# Fitting a minibinder to an aromatic, lysine-rich surface

How does a small protein cover a surface that is both oily and charged? This largely helical site on bacterial serine acetyltransferase mixes aromatic rings with lysines, so a binder must bury nonpolar surface while leaving charged groups with water or a partner.

Target sequence: MKLKEFIKVSNYRKIKSYKEILEYDKKFNASFLGESTFPKYLEKKLEWKTIEFYRKFQANQDNFWGKYYLKKIDNLEAKTGIHFEANPNIGKGLIIGHWGRIILNGNVKFGDNIFLTHGITIGRDVRGKRAGVPTIGNRVCIRANSTIVGNIIIGDDVLIAPNTFVNFDVPSHSVVIGNPATVHHKSNATEGHLGEII

Starting 81-residue minibinder: SDDEDNYLAENPDQLSPAQRREVADVDRLIEALAALHLDQGISISAPEWQALKARIEARAEEMAKDPLLRPVARFFLAALN

Here is the predicted structure of the unmutated complex.
């Protein structure tokens, strides 16, 4: 299977301005909630504040301001448990469903339109043929308490159900369930589980 | 609101309202300084930008005289240099 043709890992981008990406994030979060505009109450939620500081960090990786915004994220971690390890690699359209322990290795790469939530680990595997970290495609929804580890490729349009352990390649258009996990093909697997894709 | 924009203080509950306001005010000034460069294209070598930076640094140095504000003040000063 040619998973690399479905995942353009090298196209995640170093951004110069965070405003366009944040506007996309706002629309993605609003449509996820069934709202036509970004709800005012979300502006103060820690999940959203983390995204806001994250995008400012991404835009400033080569200057002082990156460390400034990363410090804000690190201070929020004491309350939220959201541990991004200065990972700059998350594409546009990020939802954090609920804060809680979210452990993200600094070298994991993501496409666009990603749902993360509490209790997840996306990390390194240190042994075997899968030593390394995951590469995650577009339109991926990772539900609560799931673990994704190793040098694996997760394709596009993938739903990872709650409490799922993934240490193998996942084709596009999949629902992945369980520990041990099973993979089920489903066209539009993430339909209804993400915000609107523009 | 009951949440201060004070994401840089390690023990914000130990700060008085005035201390929390000062941290938040300096934090806002640093974001504004960054916006001048990043959004409006003002060179960080421009005299006006450097003058604003120096004023923020002086304010952070004054903060550092307060033991409760010193850790965040030192972060501001180190990060600006």
């Amino acid at each position: 299977m040619k998973l690399k043709e479905f995942i353009k890992v090298s196209n995640y981008r170093k951004i110069k301005s965070y405003k366009e990406i944040l506007e996309y994030d706002k629309k993605f979060n609003a449509s996820f909630l069934g709202e036509s505009t970004f709800p005012k109450y979300l502006e103060k939620k820690l999940e959203w504040k983390t995204i806001e500081f994250y995008r400012k960090f991404q835009a400033n990786q080569d200057n002082f301001w990156g460390k400034y915004y990363l410090k804000k994220i690190d201070n929020l971690e004491a309350k939220t448990g959201i541990h991004f390890e200065a990972n700059p690699n998350i594409g546009k359209g990020l939802i954090i469903g609920h804060w809680g322990r979210i452990i993200l290795n600094g070298n994991v790469k993501f496409g666009d339109n990603i749902f993360l939530t509490h209790g997840i680990t996306i990390g390194r595997d240190v042994r075997g043929k899968r030593a390394g970290v995951p590469t995650i495609g577009n339109r991926v929804c990772i539900r609560a308490n799931s673990t994704i580890v190793g040098n694996i490729i997760i394709g596009d349009d993938v739903l990872i159900a709650p409490n799922t352990f993934v240490n193998f390649d996942v084709p596009s258009h999949s629902v992945v369930i369980g520990n041990p996990a099973t993979v089920h093909h489903k066209s539009n697997a993430t339909e209804g589980h993400l915000g609107e894709i523009i | 609101s009951d949440d201060e924009d004070n994401y840089l203080a390690e023990n914000p509950d130990q700060l008085s309202p005035a201390q929390r306001r000062e941290v938040a005010d300096v934090d806002r000034l640093i974001e504004a300084l960054a916006a001048l460069h990043l959004d409006q294209g003002i060179s960080i070598s421009a005299p006006e930008w450097q003058a604003l930076k120096a004023r923020i640094e002086a304010r952070a140095e004054e903060m550092a005289k307060d033991p409760l504000l010193r850790p965040v003040a030192r972060f501001f000063l180190a990060a600006l240099n």

The structures and outcomes here are all computed predictions, and no binding has been measured. Each step alters the parent sequence, meaning the best binder so far, and substitutions carry forward only if they improve on it.

## The rim and the first helix

Q: Is the p.Ala78Ser variant worth pursuing for binding?

A: Not for binding, which is predicted to stay about the same. In the binder's third helix, neither alanine nor the more polar serine keeps a contact with the target. The pose shifts, but the added hydroxyl finds no lasting partner across the interface.

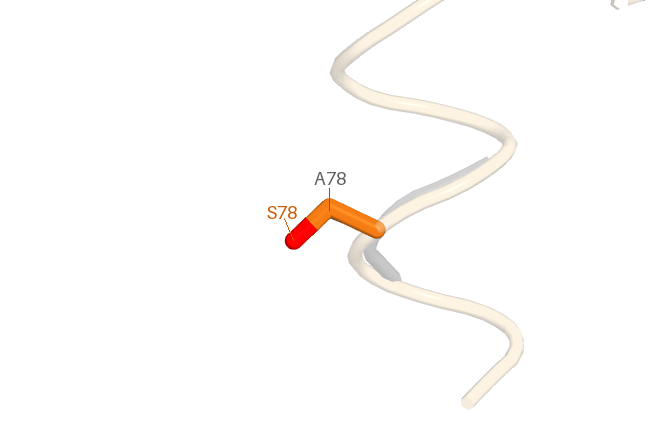
Close-up of p.Ala78Ser with the old binder laid onto the new pose, the old side chain gray and the new one orange; target residues, otherwise blue, are too distant to appear. These views use one predicted model apiece and draw its polar contacts as dashes; the text follows the consensus of the predictions, so the two can differ.

Q: Can you tell me whether p.Ala9His affects how the binder binds the target?

A: It doesn't appear to in the prediction. Binder Ala9, in the N-terminal loop, only grazes target Asn75, and the larger histidine does no more.

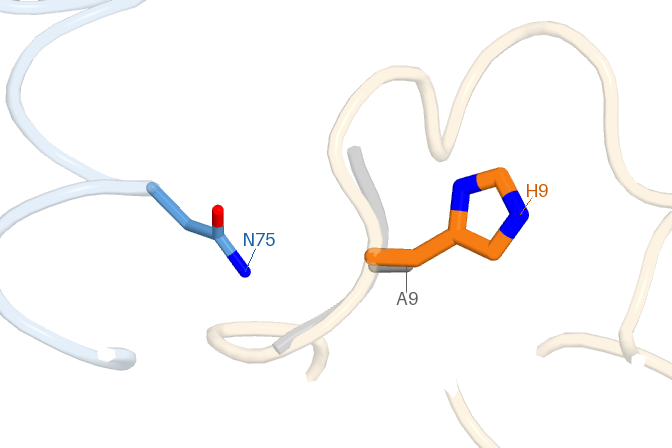
p.Ala9His beside target Asn75, with the old binder laid onto the new pose.

Q: Would p.Asp27Ile tighten or loosen the grip on the target?

A: Loosen it, the model predicts. Asp27, in the binder's first helix, hydrogen-bonds to target Tyr68 and forms a salt bridge with target Lys72. The variant cannot be placed reliably, so its contacts are unknown. Isoleucine's side chain offers neither charge nor hydrogen bonding, which probably explains the loss.

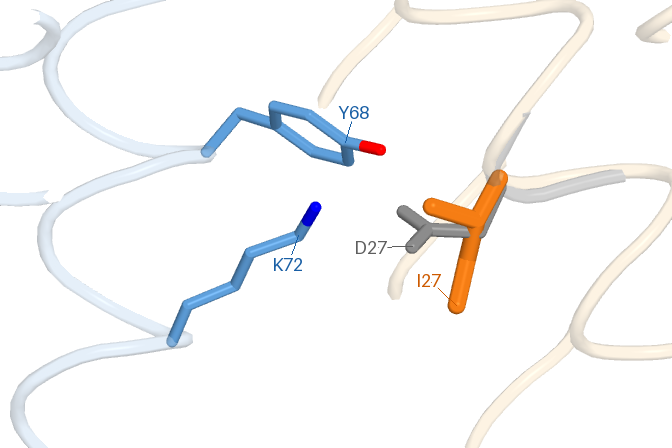
p.Asp27Ile overlaid on the parent's pose, with target Tyr68 and Lys72.

## The N-terminal loop and the far end of the chain

Q: Do p.Asp5Tyr, p.Tyr7Gln and p.Leu80Met together reduce the binder's affinity for the target?

A: Yes, predicted affinity decreases, and no dependable pose emerges. In the parent sequence, Tyr7 rests against target Lys49, Phe53, Lys72 and Leu76, with a backbone hydrogen bond to Asn75. Binder Leu80 meets target Phe64 from the third helix, while binder Asp5 has no stable partner. Losing the well-packed ring is a plausible cause, but this step cannot separate the substitutions.

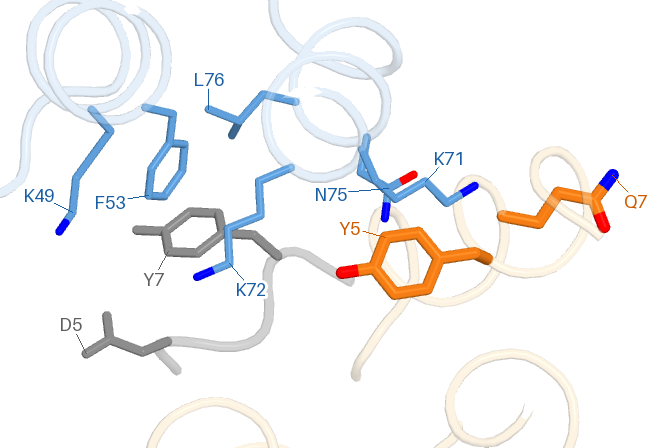
p.Tyr7Gln and p.Asp5Tyr overlaid on the parent's pose, with target Lys49, Phe53, Lys71, Lys72, Asn75 and Leu76.

Q: Is the p.Tyr7Phe variant worth pursuing?

A: Not for binding; the prediction is essentially unchanged. Phenylalanine retains the packing against target Lys49, Phe53 and Leu76 and the backbone bond to Asn75. As the pose shifts, it loses target Lys72, while binder Asp39 gains packing against target Lys19. The tyrosine hydroxyl therefore seems dispensable.

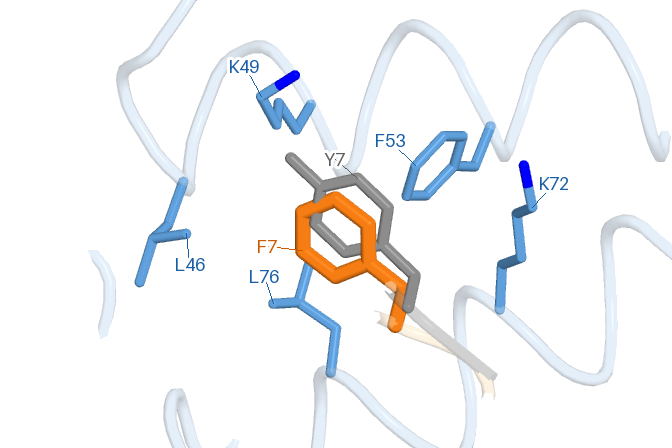
p.Tyr7Phe among target Leu46, Lys49, Phe53, Lys72 and Leu76.

Q: Do p.Asp5Glu, p.Leu8Gly and p.Leu80Glu together affect binding?

A: They don't appear to alter its predicted strength, although the pose is different. Binder Leu8 lies against target Tyr68, Lys71 and Lys72 and makes a backbone hydrogen bond to Asn75; glycine keeps none of this. Binder Glu80 gives up target Phe64, and position 5 remains unengaged. These lost contacts do not explain the level outcome.

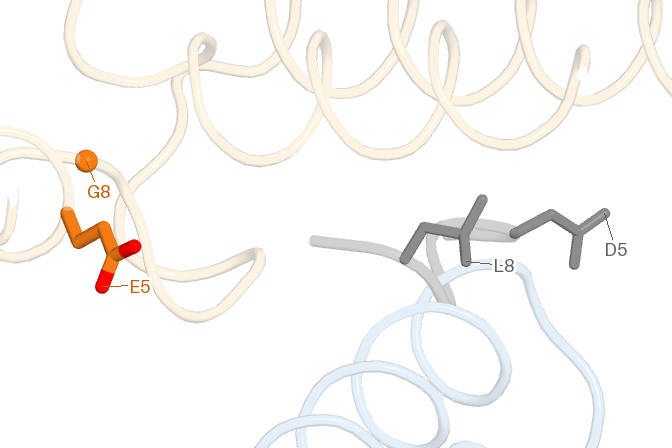
p.Leu8Gly and p.Asp5Glu, with the old binder laid onto the new pose and no target residue near enough to draw.

## Along the first helix

Q: Would p.Leu36Met tighten or loosen the grip?

A: Neither, according to the prediction. Leucine and methionine are both nonpolar, and neither holds on to the target from this first-helix position. The pose shifts and binder Asp39 settles against target Lys19, without evident benefit.

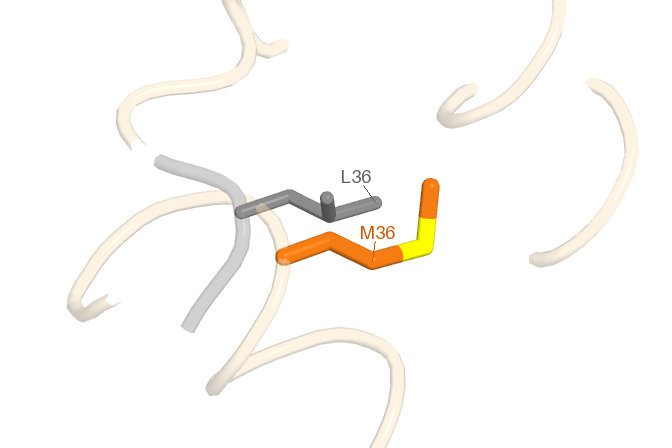
p.Leu36Met, with no target residue close enough to show.

Q: Do p.Ser1Asp, p.Asp27Glu and p.Ile44Glu together reduce affinity?

A: Yes, computed affinity falls, and the binder's placement becomes uncertain. Its loop residues Ser1 and Ile44 have no persistent target contacts to lose. Glutamate at 27 preserves the charge but adds a methylene, which may spoil the geometry with target Tyr68 and Lys72. The new loop charges could also be responsible.

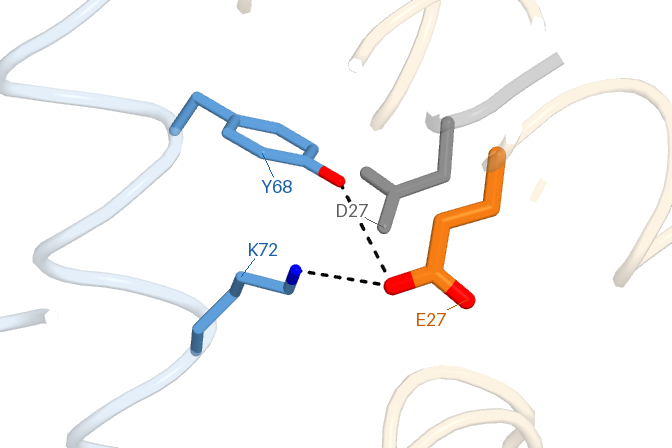
p.Asp27Glu beside target Tyr68 and Lys72.

## Around the target's aromatic patch

Q: Is the p.Ala79Val variant worth pursuing for binding?

A: Yes, it is predicted to bind better. From the binder's third helix, Ala79 reaches only target Phe64. With a shift in pose, valine also meets target Trp65 and Tyr68, so its extra methyl groups probably fill space beside the rings. This variant becomes the parent sequence.

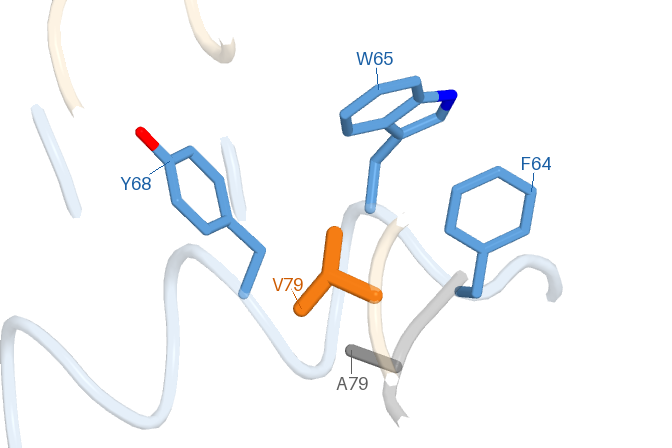
p.Ala79Val with target Phe64, Trp65 and Tyr68.

Q: Can you tell me whether combining p.Leu8Tyr, p.Asp27Ile and p.Ile30Trp affects binding?

A: It seems to: modelled binding weakens greatly, leaving no trustworthy pose. In the parent sequence, Leu8 touches target Lys71 and Lys72, and Ile30 touches target Trp65 and Tyr68. Larger rings might crowd these sites, though neither is tested alone. Isoleucine at 27, already unfavorable by itself, again removes the carboxylate that pairs with target Lys72.

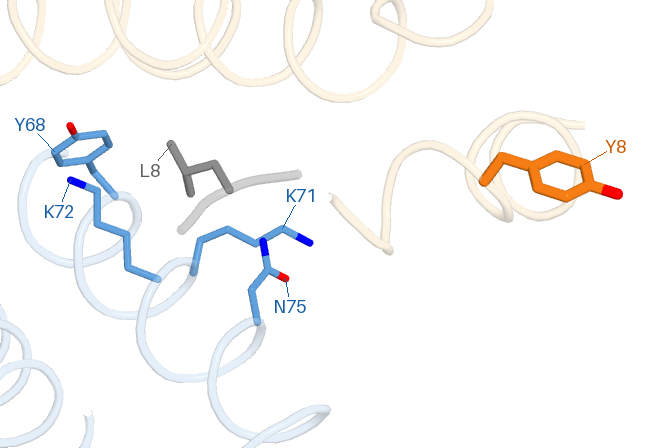
p.Leu8Tyr overlaid on the parent's pose, with target Tyr68, Lys71, Lys72 and Asn75.

Q: Would p.Ala78Ser tighten or loosen the grip now that its neighbor is valine?

A: Likely neither, as predicted binding stays about level. Binder position 78 still makes no sustained target contact with either side chain.

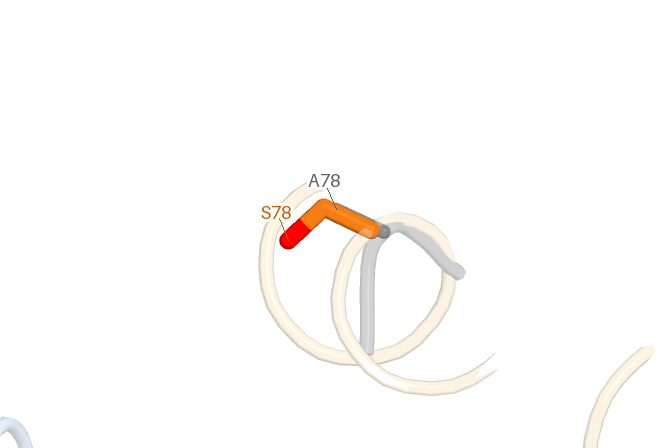
p.Ala78Ser, with no target residue within drawing distance.

Q: Does p.Phe75Tyr reduce the binder's affinity?

A: Yes, predicted affinity drops sharply. Binder Phe75, in the third helix, nestles against target Tyr68 and Lys71, whereas the variant has no reliable placement. The added hydroxyl may clash or be buried without a partner. The same chemical difference matters little at binder position 7, so the surroundings seem decisive.

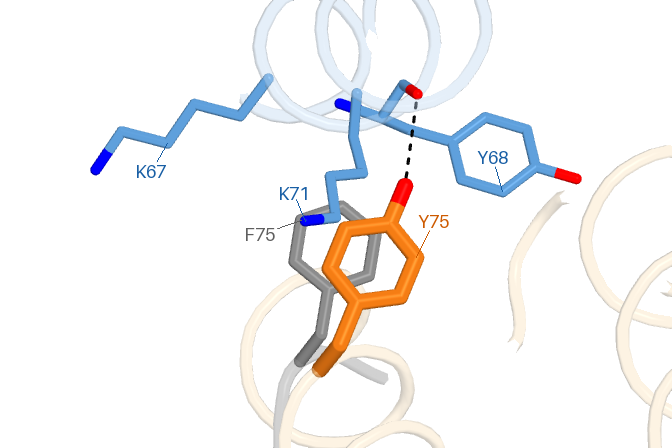
p.Phe75Tyr with target Lys67, Tyr68 and Lys71.

Q: Is the p.Asp27Leu variant worth pursuing?

A: No, it is predicted to bind far worse, and its pose is unresolved. Leucine resembles aspartate in shape, but its side chain cannot hydrogen-bond to target Tyr68 or pair with Lys72. Since leucine generally suits helices, lost polar chemistry is the likelier explanation, as it is for isoleucine.

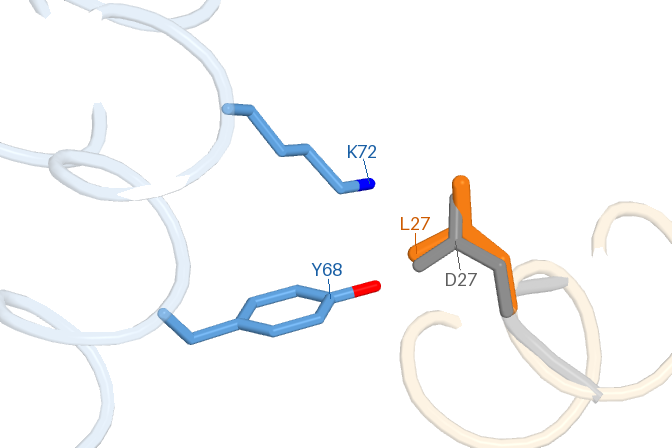
p.Asp27Leu overlaid on the parent's pose, with target Tyr68 and Lys72.

Q: Does p.Ala78Asp affect how the binder binds?

A: It doesn't appear to; computed binding is about the same. A negative charge could complement a lysine-rich surface, but aspartate here, like alanine, forms no lasting contact with the target.

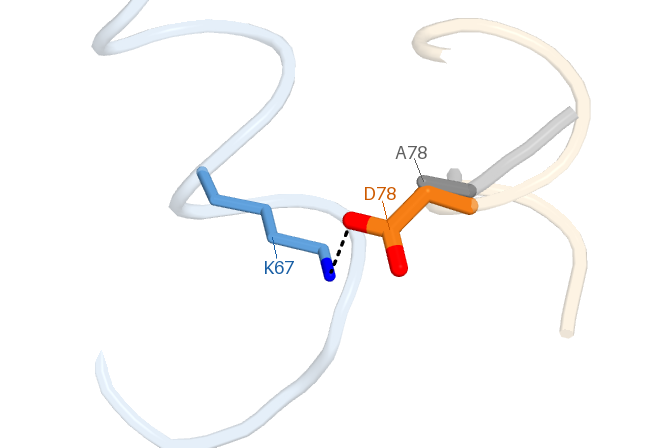
p.Ala78Asp with target Lys67.

Q: Would p.Glu10Val, p.Ile30Met and p.Val79Ile together tighten or loosen the grip?

A: Tighten it greatly, the model predicts, and all three carry forward. Valine at binder loop position 10 gives up a salt bridge to target Lys71. Binder Met30 keeps isoleucine's contacts with target Trp65 and Tyr68. Binder Ile79 retains target Phe64 and Tyr68 while exchanging Trp65 for Lys67.

Elsewhere, binder His37 gains a hydrogen bond to target Trp65, binder Leu38 meets target Asn60, and binder Trp49 meets target Phe64. Flexible methionine and larger isoleucine may seat the helices more snugly on the rings, but no single substitution can take the credit.

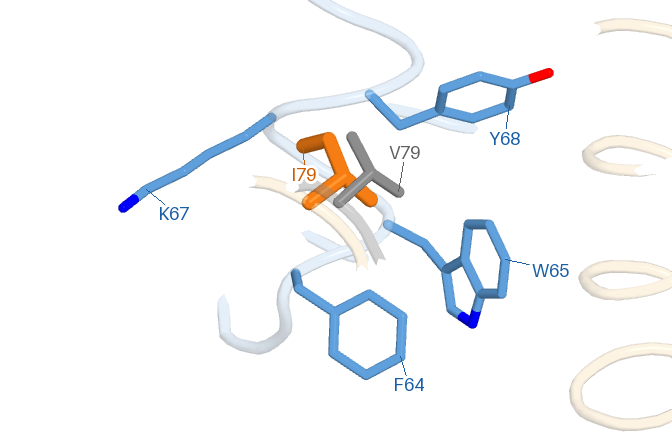
p.Val79Ile with target Phe64, Trp65, Lys67 and Tyr68.

## The whole interface

The best design carries p.Glu10Val, p.Ile30Met and p.Ala79Ile relative to the start, and is predicted to bind far better.

Final sequence: SDDEDNYLAVNPDQLSPAQRREVADVDRLMEALAALHLDQGISISAPEWQALKARIEARAEEMAKDPLLRPVARFFLAILN

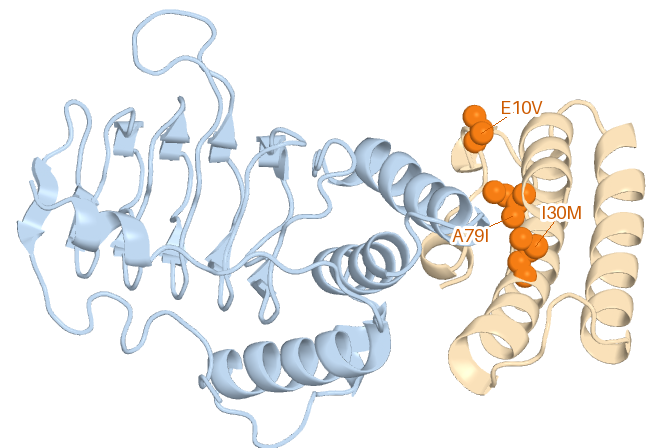
The final complex, with the target pale blue, the binder pale orange and side chains that differ from the start as orange spheres.

The predictions favor a nonpolar face over target Phe64, Trp65 and Tyr68, supplied by binder Met30, Leu33, Ala34, Leu38, Trp49, Phe75 and Ile79. At binder position 79, they prefer a branched hydrophobic side chain to alanine. Beside this face, binder Asp27 engages target Tyr68 and Lys72, and binder Glu31, never varied, pairs with target Lys56 and Lys72.

In the binder's loop, either tyrosine or phenylalanine serves at position 7. Leu8 adds packing, although a differently posed variant manages without it, and the salt bridge from position 10 appears expendable. The substitutions tried at binder positions 9, 36 and 78 offer little. Above all, the predictions favor keeping aspartate at 27 and phenylalanine at 75, avoiding a nonpolar side chain at the former and an added hydroxyl at the latter.